# Mutations in a helical minibinder against malonyl CoA-acyl carrier protein transacylase

## The starting design

The starting design is a minibinder of 63 residues that lays its second helix across helices and loops of its target, malonyl CoA-acyl carrier protein transacylase from Gammaproteobacteria. Nothing here is measured in the laboratory: every structure and every effect is a computed prediction.

Target sequence: MTDLCLFPGQGSQAPGMGKELFDRYPHLIKNASDCLGYDVKDKCLTASASDLARTEVTQPLLYLVSALSYLHHVQETGVVPEYLAGHSLGEYVALFAAGCFDFMSGLEIVAERGRLMSEVSGGSMFAVVGLPPEDIIDQLNQLSFDQLTIANYNDHSQTVIAGYCQDAQKLQDSLCAAGAKHVIPLKVSACFHTHYMKSTAEQLAAFLSRYRLSSPRIKVVANLTGQPYKPGDDVADILVKQVYSPVLWLQSMEYVLPKVDSWSELGPGKVLTGIVTRIQNSLTSSPIA

Starting binder: MTPEEYLEMLLKKKRKLRKQIDETDDEELMGKYHRQYFYTMVKIIVHYDKYDLDIDELMEILK

Backbone model:
Amino acid sequence: MTDLCLFPGQGSQAPGMGKELFDRYPHLIKNASDCLGYDVKDKCLTASASDLARTEVTQPLLYLVSALSYLHHVQETGVVPEYLAGHSLGEYVALFAAGCFDFMSGLEIVAERGRLMSEVSGGSMFAVVGLPPEDIIDQLNQLSFDQLTIANYNDHSQTVIAGYCQDAQKLQDSLCAAGAKHVIPLKVSACFHTHYMKSTAEQLAAFLSRYRLSSPRIKVVANLTGQPYKPGDDVADILVKQVYSPVLWLQSMEYVLPKVDSWSELGPGKVLTGIVTRIQNSLTSSPIA
Amino acid sequence: MTPEEYLEMLLKKKRKLRKQIDETDDEELMGKYHRQYFYTMVKIIVHYDKYDLDIDELMEILK
Repeated sequence: MTDLCLFPGQGSQAPGMGKELFDRYPHLIKNASDCLGYDVKDKCLTASASDLARTEVTQPLLYLVSALSYLHHVQETGVVPEYLAGHSLGEYVALFAAGCFDFMSGLEIVAERGRLMSEVSGGSMFAVVGLPPEDIIDQLNQLSFDQLTIANYNDHSQTVIAGYCQDAQKLQDSLCAAGAKHVIPLKVSACFHTHYMKSTAEQLAAFLSRYRLSSPRIKVVANLTGQPYKPGDDVADILVKQVYSPVLWLQSMEYVLPKVDSWSELGPGKVLTGIVTRIQNSLTSSPIA
Repeated sequence: MTPEEYLEMLLKKKRKLRKQIDETDDEELMGKYHRQYFYTMVKIIVHYDKYDLDIDELMEILK
């Protein structure tokens, strides 16, 4: 039986996340708290949704909860997946699971990634539902939204655009008039996964030079390419490029879902479960003669 | 079995699986050994956490 484990990105955090895990791994939690400089259990269980939504808080705590979820899953089932994939920061959990770096190194890296990405301000991100990416691009060009580009291909009908936007209401009205069902401003003032993040990515590259990132020993489908990491790939370079490049989640799932018998989302929430279920239903419906 | 004896068994199994991976040319068999290797590594991580063992030792083992 061929299994796939999925790890969520920013947006899946919630107050109370990890509640069932912290007492199972008390010393990993103690080490994580020492690393981050605060009580991580208390933060996950008692912080407000808005505090947990701060990028520099979200990223390390999502990594922690999702990595513990993976350890617990393997411990309970005895099953190690053949494929791993994570959405944005979730790829770091996949790489930990694949043996690219140890638990603590991954936590340190994601904490710095979150800090660096949190320093970018003034940008906007919008989830566009119900309009294909090619039509979104046509509308952005026609309306001279020259500073917006695709940041995420999440599923066939959900695409995230990001960058700088002078008139969010005009953008929303125009995309909906063109056929979008919803245009949802995301609660971040940033432009993740666009070329505007290149300076941030260079700072991440400098930080990553402290670490030895081994090639994954379990297949990890990369957000950058929509394909597994290859032998000899520079893992650090791929992770640096990921910060300023679109997340090819749809393409990743179209590659891997036909190759697996089952999949599970490990971490808080069910955001990826919803996305992947829609992609999977599309794959099974299309080839009917 | 004592905690020390159990850990020693896991480390011996890890070394054996590493040798089997290095010696096999069969891609399907190599994939099987890799999965067993990572399962053993998870058990080592859990064992270190359960008994509050030295994290620096664990990091060295996980290399």

Along the binder's second helix, R35 forms a salt bridge with target E82, while F38, Y39, V42, I45 and V46 cover a surface that includes target L71, V74, Q75 and V80. At the end of this helix, D49 hydrogen-bonds to the backbone of target H27 and L28. The binder's third helix rests I55 against target N31 and M104, and M59 against target D102. Each round makes one mutation in the best design so far, called the template.

## Round 1: I55V

The predicted affinity conferred by I55V trails that of the template. Isoleucine reaches from the third helix to target N31 and M104, whereas valine, one carbon shorter, only grazes N31. The lost reach probably explains the decline.

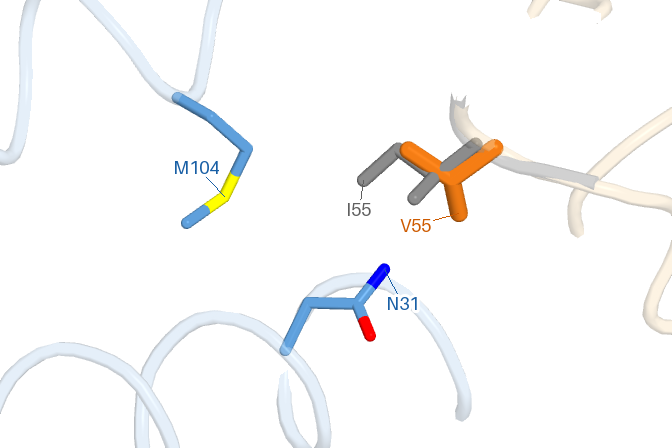
I55V beside target N31 and M104, with the old side chain gray, the new one orange and target residues blue. The close-ups each come from a single predicted structure, whose polar contacts are dashed; the text counts only contacts that most of the models share.

## Round 2: L62E

When L62E is introduced, the modelled complex is about as tight as before. This leucine, near the binder's C-terminus, only brushes target D102, and glutamate finds no lasting partner. Binder I55 also loses target M104, and binder M59 loses target D102, at no evident cost. The template keeps leucine.

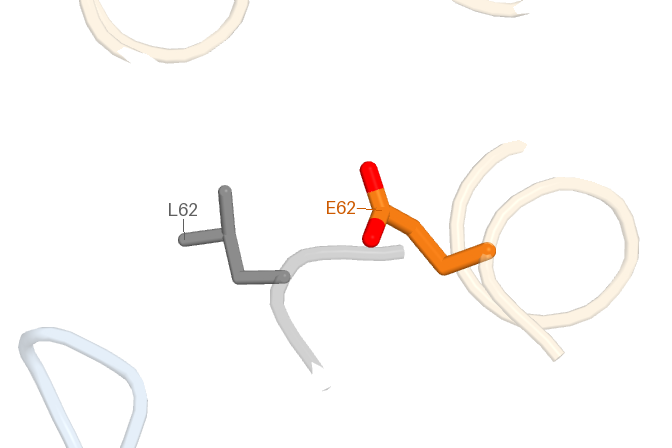
L62E, with the old binder laid onto the new pose and no target residue close enough to draw.

## Round 3: V42Q

The V42Q mutation is predicted to hurt binding severely. Valine in the second helix sits against target L71 and V74, and with glutamine the binder can no longer be placed reliably. A longer, polar side chain presumably suits this hydrophobic patch poorly.

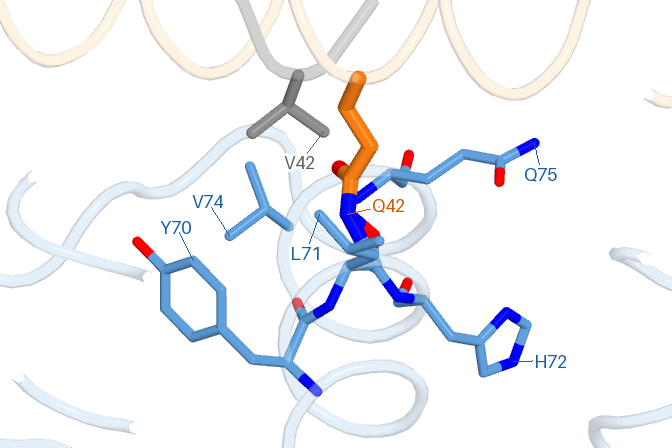
V42Q with target Y70, L71, H72, V74 and Q75.

## Round 4: D49L

The computed affinity with D49L falls far below the template's. Aspartate lies against target Y25, H27 and L28 and hydrogen-bonds to the backbone of the latter two. Leucine is similarly branched, but its side chain cannot form such bonds, which may be why no dependable binding mode emerges.

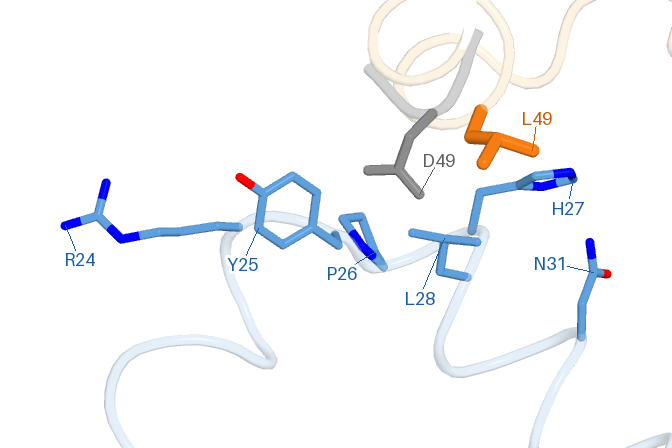
D49L among target R24 to L28 and N31.

## Round 5: R35W

When R35W is introduced, the complex is expected to be much weaker. Arginine pairs with E82 in a target loop, while the tryptophan variant has no well-defined position on the target. The lost charge, the bulky ring or both could be responsible.

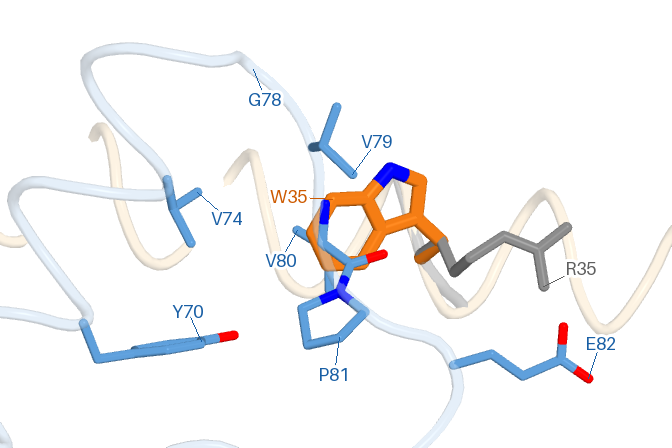
R35W laid onto the earlier design's pose, near target V74, V80 and E82.

## Round 6: D49M

The D49M mutation seems, in the prediction, to do great harm. Methionine gives up the side-chain hydrogen bonds to target H27 and L28, and the binder's placement becomes uncertain. Since a flexible hydrophobic residue fails as leucine does, the missing carboxylate is the likely cause.

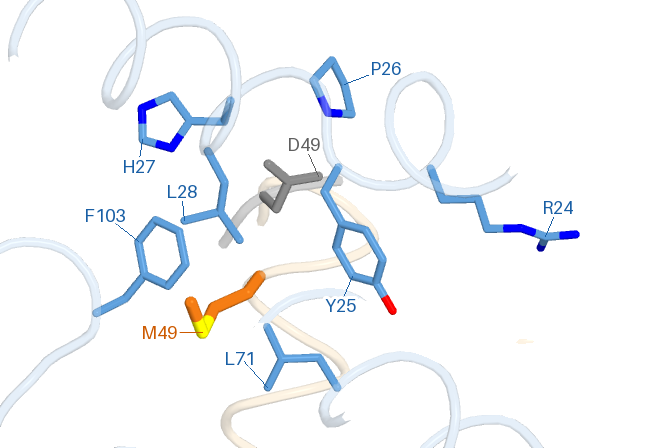
D49M with target R24 to L28, L71 and F103.

## Round 7: I45V

With I45V, predicted affinity falls short of the template's. Isoleucine in the second helix touches target L71, but valine holds no stable contact. Elsewhere, binder R35 gains target V80 and binder I55 loses target M104. Valine appears too short for this position.

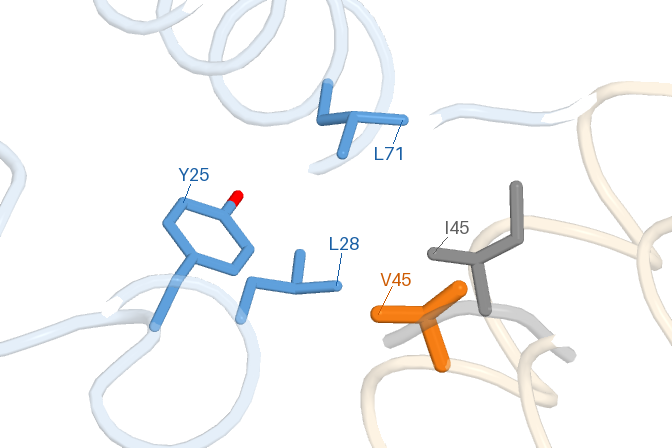
I45V near target Y25, L28 and L71.

## Round 8: I45P

When I45P is introduced, the computed complex is far weaker. The contact with target L71 gives way to an unreliable placement of the whole binder. Proline lacks the backbone amide hydrogen that a helix needs, so it may distort the main binding helix.

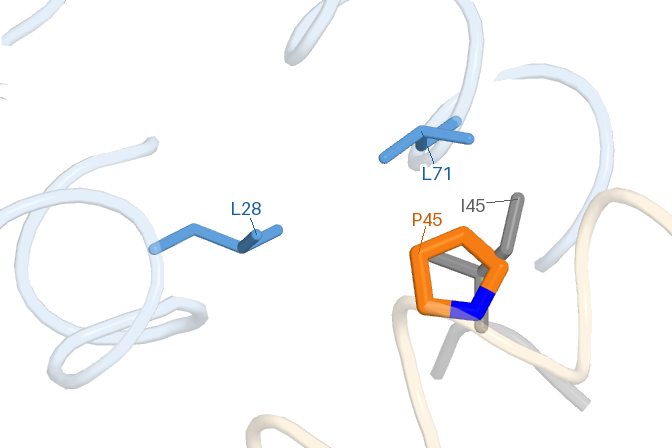
I45P beside target L28 and L71.

## Round 9: M59F

The M59F mutation is predicted to help binding. Methionine in the third helix meets only target D102, whereas phenylalanine also reaches F103 and M104 on the target. Its broad, rigid ring plausibly covers this surface more fully. M59F enters the template.

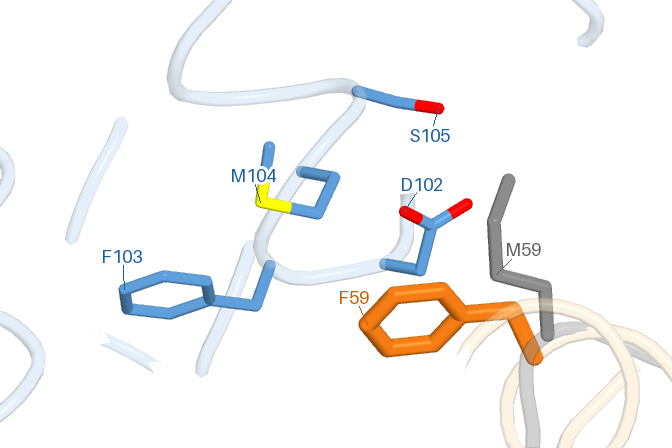
M59F against target D102, F103, M104 and S105.

## Round 10: I55V alongside F59

The expected affinity conferred by I55V trails that of the updated template. Here isoleucine rests on target N31 alone, and valine again hardly reaches it. This suggests that the longer side chain matters even without a contact to target M104.

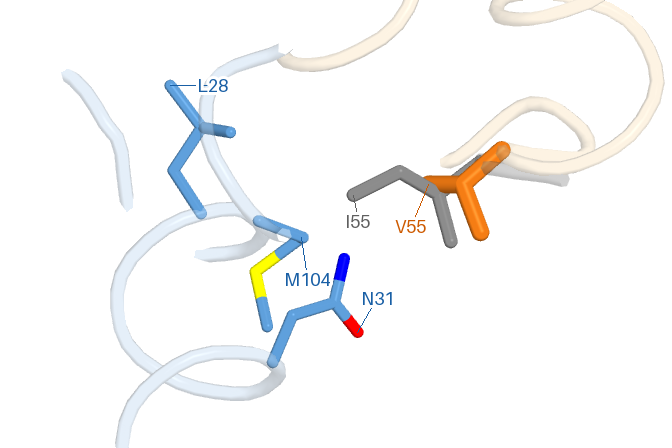
I55V with target L28, N31 and M104.

## Round 11: D52E

With D52E in place, the modelled complex is much weaker. Aspartate, in the loop before the binder's third helix, leans on target H27. Glutamate keeps that contact and adds a hydrogen bond to the same residue, so the contacts do not explain the loss.

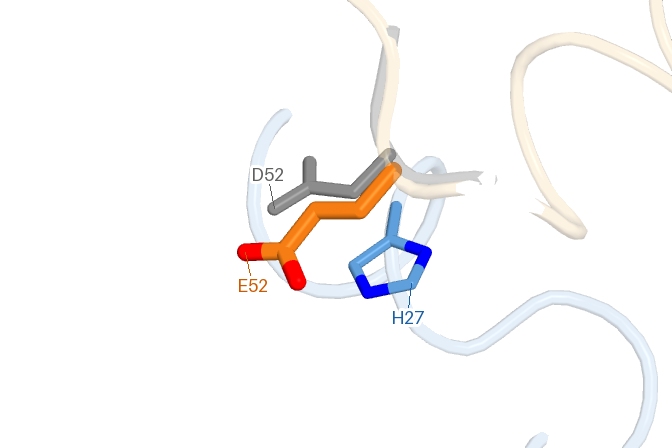
D52E next to target H27.

## Round 12: R35K

The R35K mutation appears to improve predicted binding. Lysine preserves the salt bridge with target E82 and also settles against target V80. Taken with the tryptophan result, this suggests that the site prefers a slender, positively charged side chain. R35K joins M59F in the template.

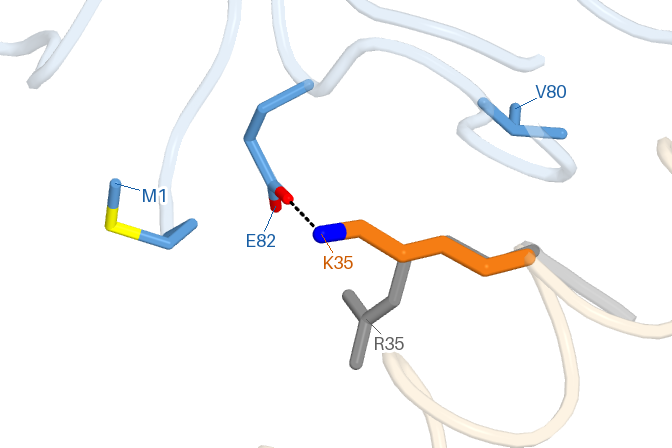
R35K with target M1, V80 and E82.

## Round 13: H34Y

The predicted affinity conferred by H34Y far exceeds that of the template. Histidine in the second helix touches target R217 and hydrogen-bonds to its backbone. Tyrosine nestles among target A97, A98, G99, R217 and I218, with hydrogen bonds to the backbone of A97 and G99.

The binder also shifts. Its M30 meets target R217, and its F38 leaves target A98, R217 and I218 for Y70 and L71. The gain may reflect both the larger ring and this repacking. H34Y is carried forward.

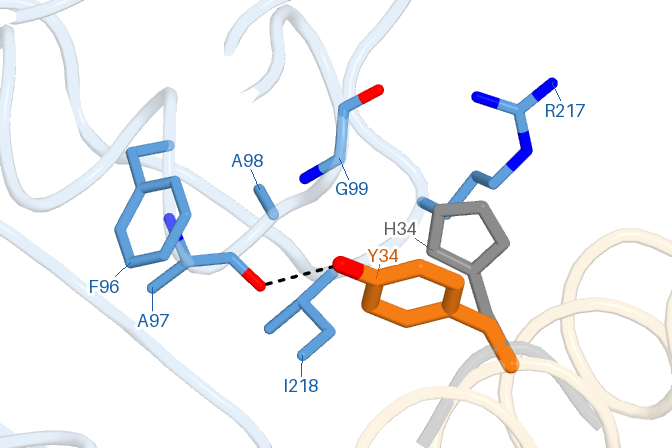
H34Y with the old binder laid onto the new pose, among target F96 to G99, R217 and I218.

## Round 14: V46T

When V46T is introduced, the computed strength of the complex is essentially unchanged. Threonine resembles valine in shape and likewise lies against target Q75, a polar neighbour that probably tolerates the hydroxyl. The template retains valine.

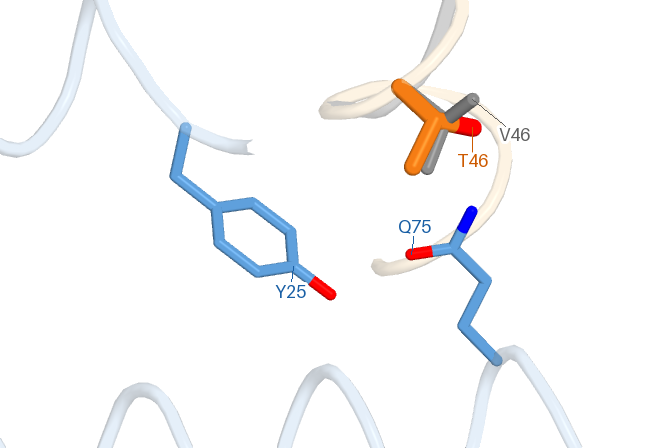
V46T near target Y25 and Q75.

## Round 15: Y34F

The Y34F mutation seems to do little to modelled binding. Phenylalanine loses the hydrogen bonds to target A97 and G99 but keeps the ring's packing partners, while binder K35 gains target I218 and binder F38 gains target A97. Tyrosine's advantage over histidine therefore probably owes more to its ring than to its hydroxyl. Tyrosine stays in the template.

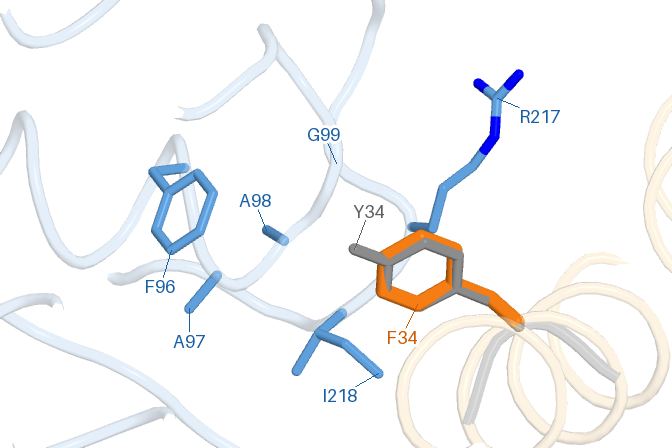
Y34F among target F96 to G99, R217 and I218.

## Round 16: I45N

Predicted affinity with I45N lags far behind the template's. Isoleucine now contacts target Y25, and asparagine leaves the binder without a convincing placement. Together with valine and proline, this points to a need for a sizeable hydrophobic residue compatible with the helix.

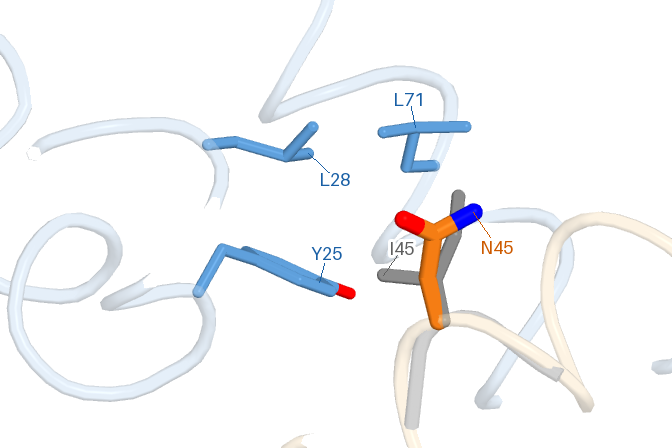
I45N laid onto the earlier design's pose, near target Y25, L28 and L71.

## Round 17: V46Y

When V46Y is introduced, the complex is predicted to be about equally tight. Tyrosine keeps valine's contact with target Q75, and binder I45 regains target L71. The position seems to accept extra bulk without rewarding it, and valine is kept.

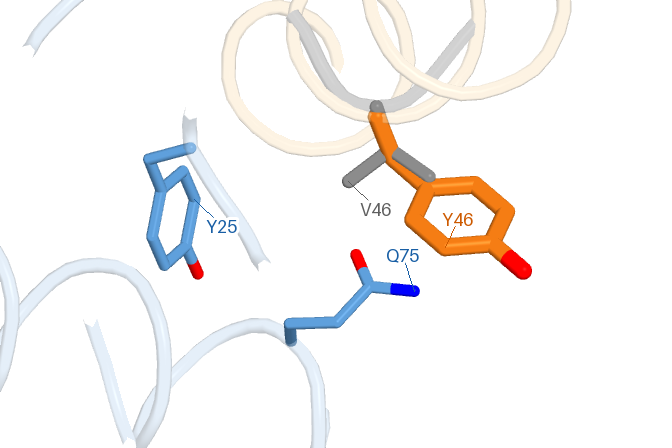
V46Y beside target Y25 and Q75.

## The resulting design

The best design carries M59F, R35K and H34Y. Its interface is modelled with confidence, and its predicted binding is far stronger than that of the starting design.

Final binder: MTPEEYLEMLLKKKRKLRKQIDETDDEELMGKYYKQYFYTMVKIIVHYDKYDLDIDELFEILK

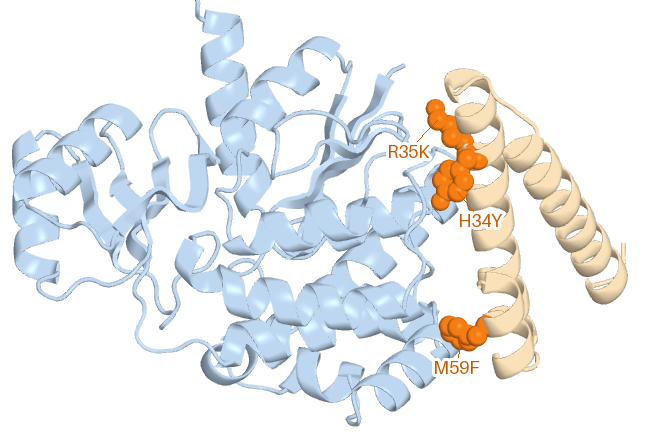
The whole final complex, with the target pale blue, the binder pale orange and the side chains from H34Y, R35K and M59F as orange spheres.

## What this target wants from a binder

The predictions favor an interface carried by the binder's second helix. Position 34 does best with tyrosine or phenylalanine, lodged between target A97 to G99 and the loop bearing R217 and I218. Position 35 does best with lysine, which pairs with target E82 while touching V80. Beside the aromatic binder residues F38 and Y39, which are untested, the predictions favor valine at 42 against target V74, isoleucine at 45 near target Y25 and L71, and aspartate at 49 to bond with the backbone of target H27. On the third helix, they favor isoleucine at 55 to reach target N31 and phenylalanine at 59, which in the final complex lies against target H27, L28, N31 and M104.

Binder positions 46 and 62 tolerate the replacements tried. The predictions disfavor tryptophan at 35, polar amides at 42 or 45, proline at 45, hydrophobic residues at 49, a longer acid at 52, and shortening the isoleucine at either 45 or 55.